Nanobody side chains at the surface of a PadR family regulator

The target, a PadR family transcriptional regulator from Bacillales (possibly one domain of it): MEFVILGLLLLRDLTQYEIKSILERKVSPFYSASLGSIQAALKKLESGGHADRQEVVQGGRRKLVYAISDEGKRHFLDWMKADVPP

The starting nanobody: QVQLQESGGGLVQAGGSLRLSCAASGSISGVLGWTWYRQAPGKQREWVATMVIGLGELYASSVEGRFTLSRDNAKNTVYLQMNSLKPEDTAVYYCNLRTIGGPYWGQGTQVTVSS

Modelled complex:
Amino acid sequence: MEFVILGLLLLRDLTQYEIKSILERKVSPFYSASLGSIQAALKKLESGGHADRQEVVQGGRRKLVYAISDEGKRHFLDWMKADVPP
Amino acid sequence: QVQLQESGGGLVQAGGSLRLSCAASGSISGVLGWTWYRQAPGKQREWVATMVIGLGELYASSVEGRFTLSRDNAKNTVYLQMNSLKPEDTAVYYCNLRTIGGPYWGQGTQVTVSS
Repeated sequence: MEFVILGLLLLRDLTQYEIKSILERKVSPFYSASLGSIQAALKKLESGGHADRQEVVQGGRRKLVYAISDEGKRHFLDWMKADVPP
Repeated sequence: QVQLQESGGGLVQAGGSLRLSCAASGSISGVLGWTWYRQAPGKQREWVATMVIGLGELYASSVEGRFTLSRDNAKNTVYLQMNSLKPEDTAVYYCNLRTIGGPYWGQGTQVTVSS
């Protein structure tokens, strides 16, 4: 989960709801990524310094936007280099 | 499901060139990146090159300057151009595709570089 989210954040900054929407749209109609599992992965990424959270006010609404950090990019690259089990 | 097929391997003399292909069948969505690995007899599989969506291409130091990644999005195919081949490049080359839905592996293609 966390490396998939890092990969999405490489493309642009995202909210947790945008991440959920992308996962549901791009995997299959039977795949469900719970918002709770996404929130847990984002918490791990943030505490590890791999993603940063910012509060943004847009149209009078507050939302949390996540951005990949430089260490997050390196963490993703290390994952891409490592042998991936099936 | 996505199926990967490597091709383009073979026997080549040192100093020669080969172009490997990794073709994906089926509909691919959520691509994160492509990785080439190689495994020589009796050795562990090693990383060769990676193409990451949003960051570009990375190469192992042993192949940098000699190997080049490219892709054809219309054909869902990634290429590894291998120039100035050396006997130590002899291995089975494996393609790996990482997507949102999981990783996929090809079966490998043999590259043999004779001196």

The site combined a largely hydrophobic helical surface of the target, including Val4, Gly7, Leu8, Leu10, Val27, Phe76, Leu77, Trp79 and Met80, with a loop running from Ala82 to Pro86. The nanobody met it with all three CDR loops and part of its framework. Numbering is sequential along each chain and follows no antibody scheme.

All structures and effects were computed, and none was measured in an experiment. Each design added swaps to the incumbent, the best nanobody so far, and was compared with it. Swaps came in pairs, so neither partner could be judged alone.

1. With p.Leu32Tyr and p.Thr35Ser in CDR1, predicted binding was much weaker. The binder's Leu32 had rested against target Val4, Gly7 and Trp79, and its Thr35 had hydrogen-bonded to the backbone of target Met80. No reliable complex emerged, but tyrosine may have been too bulky for leucine's place.

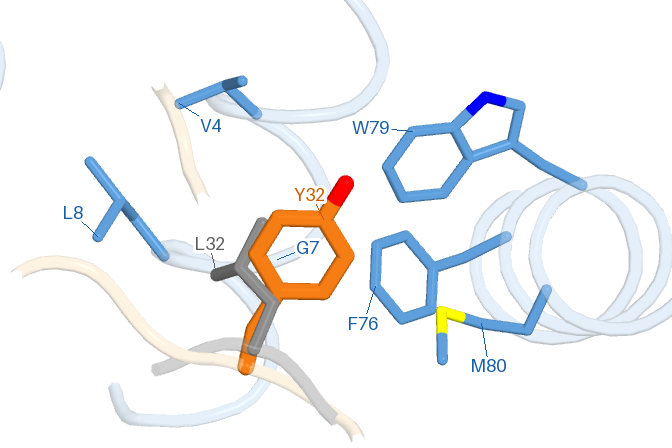
The p.Leu32Tyr swap, overlaid on the earlier pose near target Val4, Gly7 and Trp79, with the old side chain gray, the new one orange and target residues blue. Each close-up shows one of several predicted models, with close polar atoms joined by dashes; only those that persist from model to model count as bonds in the text.

2. Pairing p.Leu55Ile with p.Ile100Thr made predicted binding much weaker, leaving the pose uncertain. Binder Leu55 had lain against target Leu10 and Leu77, and binder Ile100 against target Val4, Leu8, Lys26 and Val27. Smaller, polar threonine plausibly covered that greasy patch poorly.

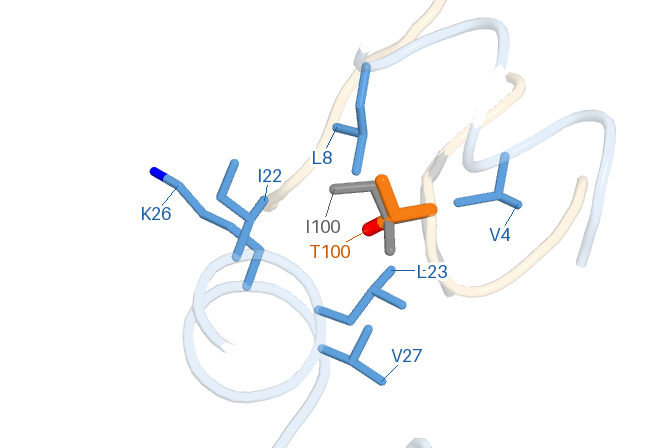
The p.Ile100Thr swap, overlaid on the earlier pose beside target Val4, Leu8, Lys26 and Val27.

3. The swaps p.Trp34Val and p.Thr35Leu gave much weaker predicted binding and no dependable pose. Binder Trp34 had only grazed target Met80, but may have supported the nanobody's core. Leucine lacked the hydroxyl that threonine could offer the same target residue's backbone.

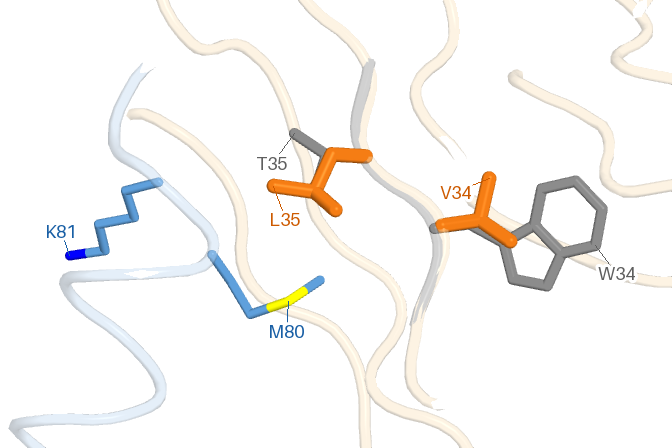
The p.Trp34Val and p.Thr35Leu swaps, overlaid on the earlier pose near target Met80 and Lys81.

4. Predicted binding was weaker with p.Met51Tyr and p.Ile100Gly. Tyrosine, like methionine, merely brushed target Met80. Glycine gave up isoleucine's packing, only skimming target Val4, Val27 and Tyr31, while binder Leu32 lost target Gly7. Reduced hydrophobic burial was a likely cost.

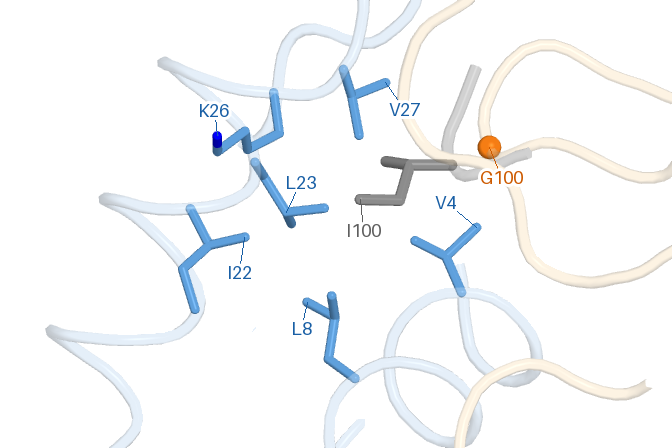
The p.Ile100Gly swap beside target Val4, Leu8, Lys26 and Val27.

5. With p.Ile28Val and p.Pro103Ile, predicted binding was stronger, and this design became the incumbent. Binder position 28 had no lasting target contact before or after. In CDR3, Pro103 had touched target Val84, and isoleucine reached target Trp79 as well. That added nonpolar contact may explain the gain.

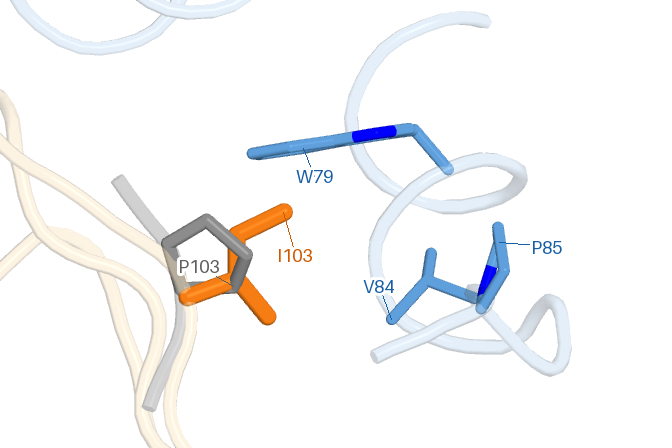
The p.Pro103Ile swap beside target Trp79, Val84 and Pro85.

6. Combining p.Gly33His and p.Ile100Glu left predicted binding much weaker, without a trustworthy pose. Histidine added bulk where the binder's glycine had just brushed target Met80. Glutamate would have brought a charge to the patch around target Val4 and Leu8, probably a costly burial despite target Lys26 nearby.

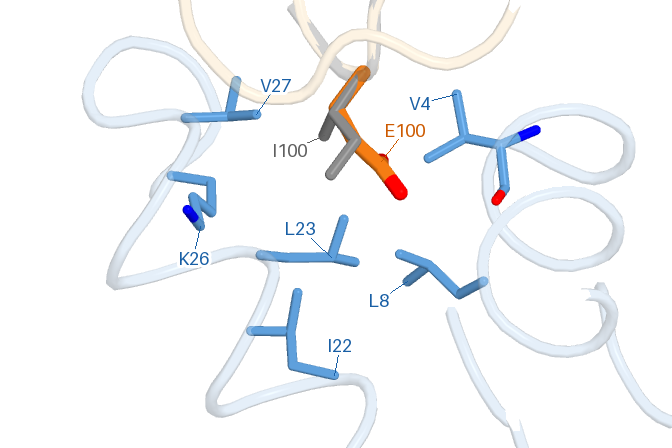
The p.Ile100Glu swap, overlaid on the earlier pose near target Val4, Leu8 and Lys26.

7. For p.Leu32Met with p.Gly33Phe, predicted binding was much weaker. The nanobody sat differently: methionine kept only target Val4 of leucine's partners, while phenylalanine met target Val4, Phe76 and Trp79. The ring may have found room only by displacing the binder.

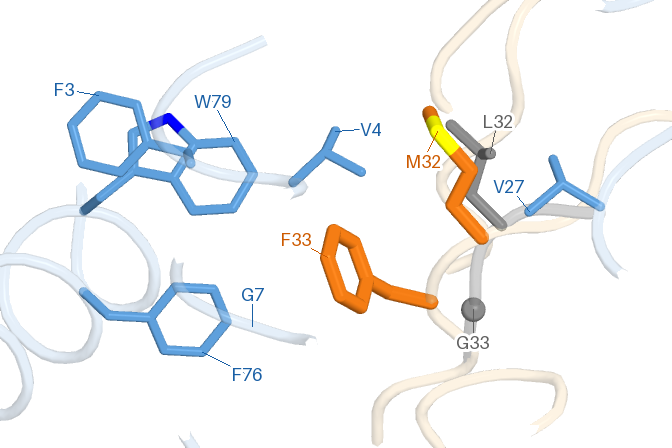
The p.Leu32Met and p.Gly33Phe swaps near target Val4, Phe76 and Trp79, with the old binder overlaid on the new pose.

8. The pair p.Ile53Met and p.Thr99Asp yielded stronger predicted binding and joined the earlier swaps in a new incumbent. Methionine lightly touched target Leu10 and Leu11, where isoleucine had grazed only Leu11. Binder position 99 still made no persistent target contact, and binder Leu32 lost target Trp79. These contacts did not explain the gain.

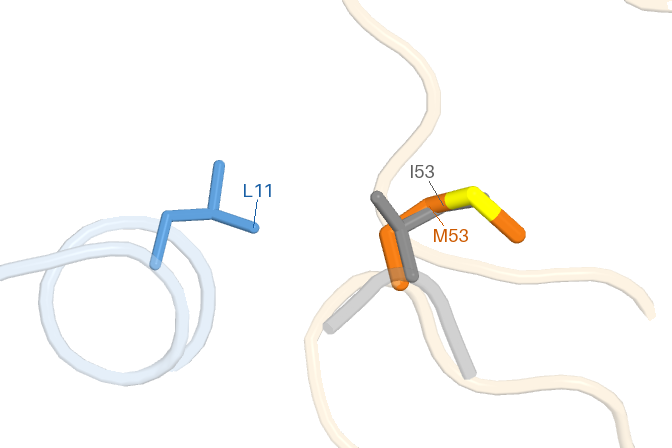
The p.Ile53Met swap beside target Leu11.

9. Under p.Leu32Ser and p.Asn96Pro, predicted binding was much weaker and the complex unresolved. Serine was probably too small and polar to replace leucine against target Val4 and Gly7. Binder Asn96 had scarcely met target Val84, but proline could have distorted the strand leading into CDR3.

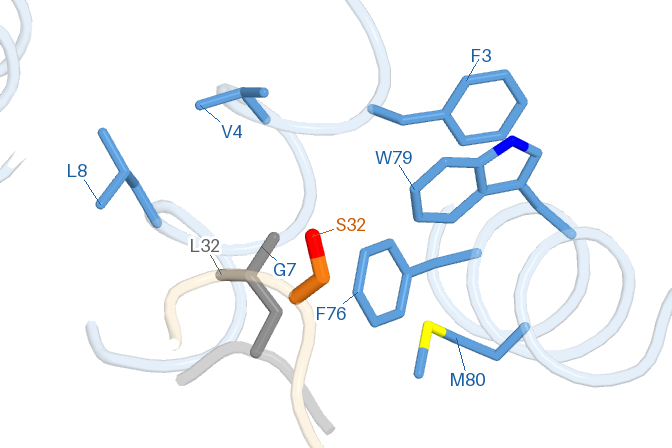
The p.Leu32Ser swap near target Val4, Gly7 and Trp79.

10. Together, p.Leu32Tyr and p.Leu55Ile produced much weaker predicted binding. Tyrosine kept target Val4 and Gly7, added Phe76 and hydrogen-bonded to Val4's backbone, while isoleucine retained target Leu10 and Leu77. Binder Ser29 and Ile100 gained packing on target Lys26 and Leu23, respectively, but binder Arg98 and Trp105 lost it on target Val84 and Pro86. Gains on the helices may have come at the loop's expense.

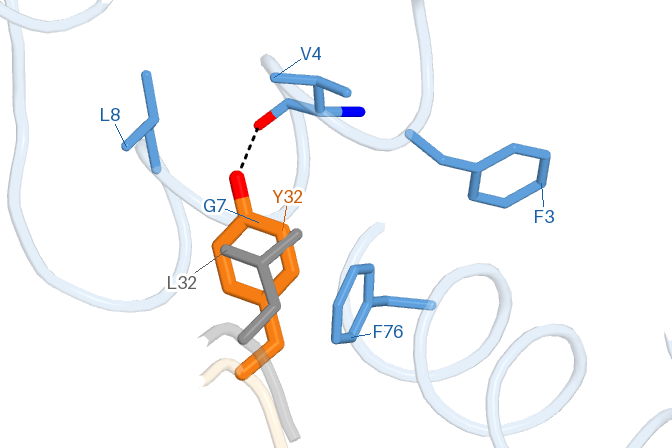
The p.Leu32Tyr swap beside target Val4, Gly7 and Phe76.

11. Predicted binding became much weaker with p.Gly33Pro and p.Val52Ile, and no pose was credible. Proline would have restricted the binder's backbone beside target Met80. Isoleucine may have crowded target Phe76 and Leu77, against which valine had fitted.

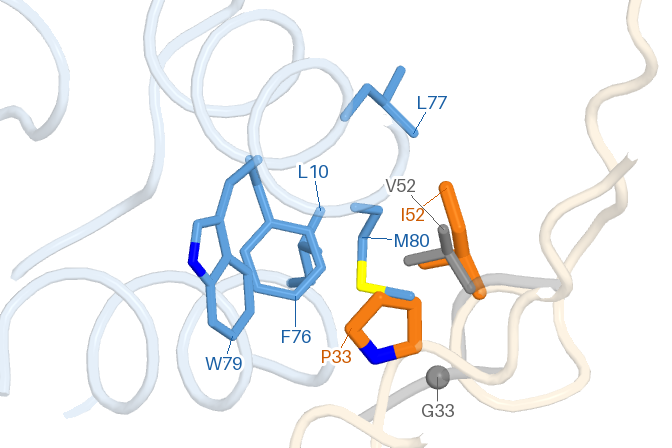
The p.Gly33Pro and p.Val52Ile swaps, overlaid on the earlier pose near target Phe76, Leu77 and Met80.

12. The design carrying p.Leu55Ile and p.Asn96Tyr had much weaker predicted binding and could not be placed reliably. Isoleucine branches nearer the backbone than leucine, perhaps an awkward shape against target Leu10 and Leu77. Tyrosine added a ring where asparagine had hardly reached target Val84.

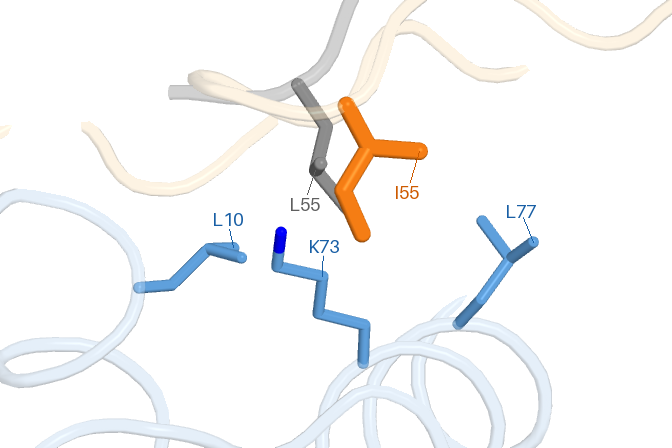
The p.Leu55Ile swap near target Leu10, Lys73 and Leu77.

13. After p.Thr50Asn and p.Arg98Asn, predicted binding was much weaker, with no settled pose. Binder Thr50 had leaned on target Met80. Binder Arg98 had hydrogen-bonded to the backbone of target Trp79, Met80 and Ala82 and lain against Trp79, Met80 and Val84. Asparagine was probably too short for either role.

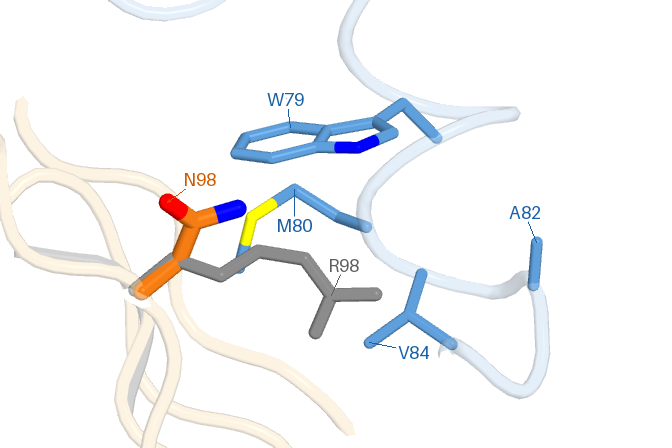
The p.Arg98Asn swap, overlaid on the earlier pose near target Trp79, Met80, Ala82 and Val84.

14. Introducing p.Ser29Glu and p.Gly54Ala led to weaker predicted binding. Glutamate traded serine's hydrogen bond to the backbone of target Lys26 for packing against Lys26 and Val27. Alanine settled against target Leu10, which glycine had only brushed. The new packing apparently did not compensate.

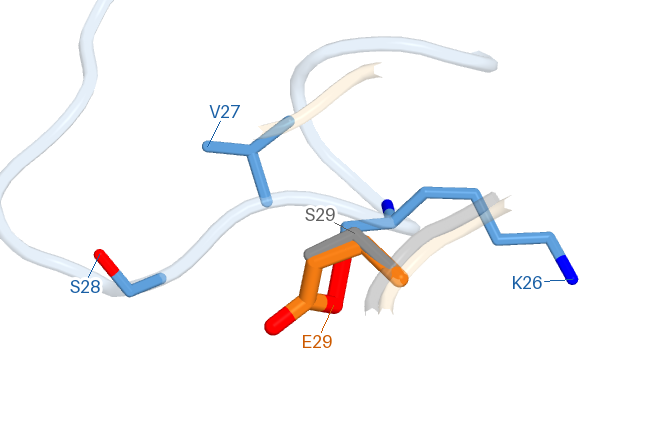
The p.Ser29Glu swap beside target Lys26, Val27 and Ser28.

15. With p.Thr35Asn and p.Leu58Ile, predicted binding came out weaker. Asparagine kept the backbone bond to target Met80 and also packed there, but binder position 58 shifted from target Leu77 to Lys81. Binder Tyr37 gained a bond to target Lys81's backbone and lost packing on Ala82, while binder Arg98 lost target Val84. Reduced nonpolar contact may have been the cost.

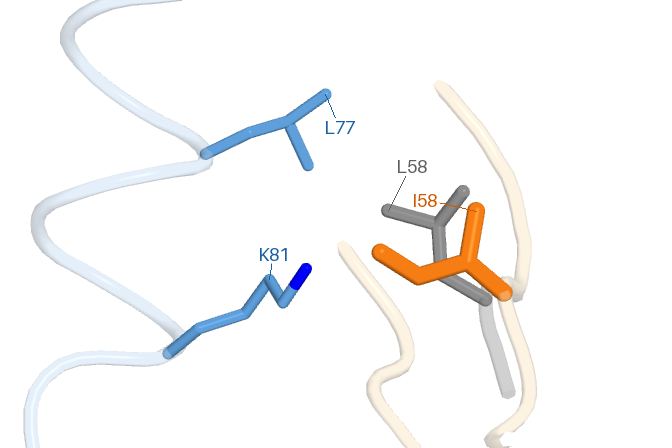
The p.Leu58Ile swap beside target Leu77 and Lys81.

16. The CDR2 swaps p.Thr50Asp and p.Leu55Thr resulted in much weaker predicted binding. Aspartate stayed against target Met80, putting a charge beside a nonpolar side chain, which was probably unfavorable. Threonine kept target Leu10 but lost Leu77, though binder Val52 gained target Met80.

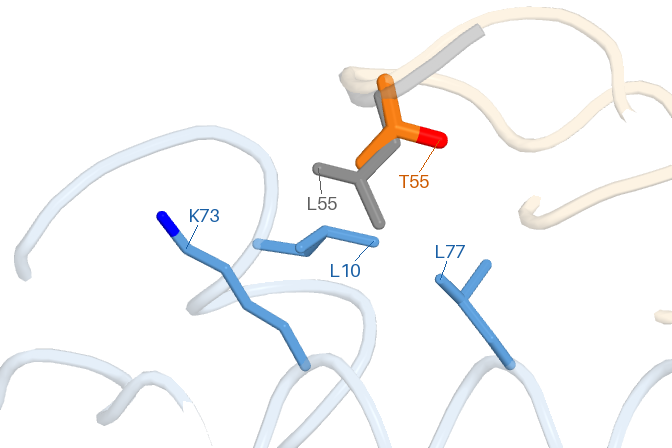
The p.Leu55Thr swap near target Leu10, Lys73 and Leu77.

17. With p.Leu58Phe and p.Ile100Leu, predicted binding was stronger, and the design replaced the incumbent. Phenylalanine stayed on target Leu77, which binder Val52 and Leu55 relinquished. Leucine met target Leu8 and Lys26, where the incumbent's isoleucine had met Val4, Lys26 and Val27, and binder Arg98 lost target Val84. A better hydrophobic fit was possible, but the contacts alone did not show why.

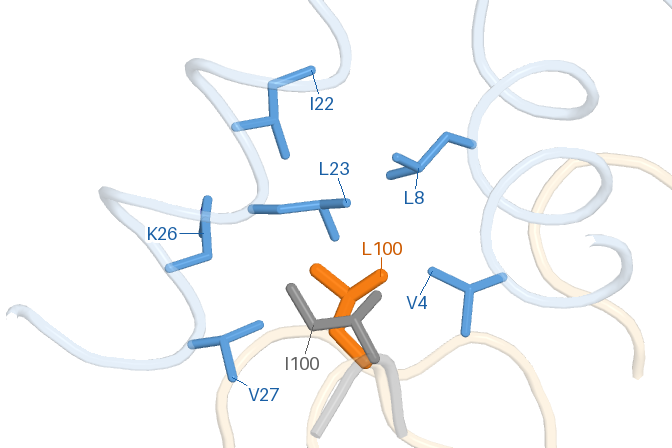
The p.Ile100Leu swap beside target Val4, Leu8, Lys26 and Val27.

That design was the best overall, with a confidently modelled interface and much stronger predicted binding than the start. It carried p.Ile28Val, p.Ile53Met, p.Leu58Phe, p.Thr99Asp, p.Ile100Leu and p.Pro103Ile.

The final sequence: QVQLQESGGGLVQAGGSLRLSCAASGSVSGVLGWTWYRQAPGKQREWVATMVMGLGEFYASSVEGRFTLSRDNAKNTVYLQMNSLKPEDTAVYYCNLRDLGGIYWGQGTQVTVSS

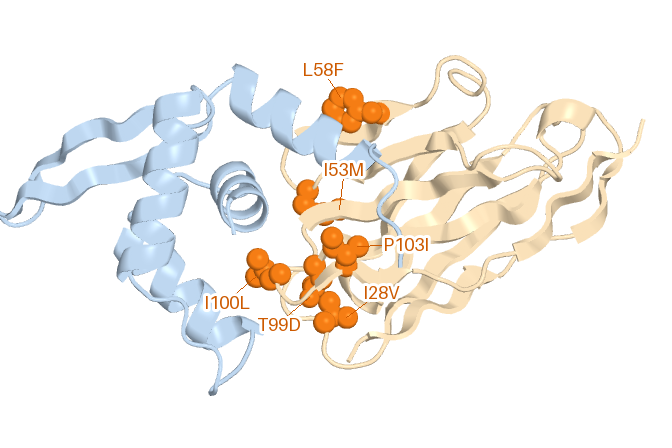
The whole final complex, with the target pale blue, the binder pale orange and side chains that differ from the start shown as orange spheres.

For this target, the predictions favored keeping polar anchors on its backbone: binder Ser29 at target Lys26, and binder Thr35, Tyr37, Arg98 and Trp105 along target Trp79 to Val84. Binder Arg45 also began and ended in a salt bridge with target Asp83, although it, like Tyr37 and Trp105, was never varied.

Around these anchors, the predictions favored well-fitted hydrophobic side chains on the binder: Leu32 over target Gly7, Val52 on Phe76, Leu55 on Leu10, Phe58 on Leu77, Leu100 on Leu8 and Lys26, and Ile103 on Trp79 and Val84. They also favored retaining the binder's Gly33 and its small, uncharged Thr50 beside target Met80. With the caution that every swap had a partner, they argued against adding bulk or proline at binder positions 33 and 96, replacing leucine at 32 or 55, shortening Arg98, or making position 100 tiny, polar or charged.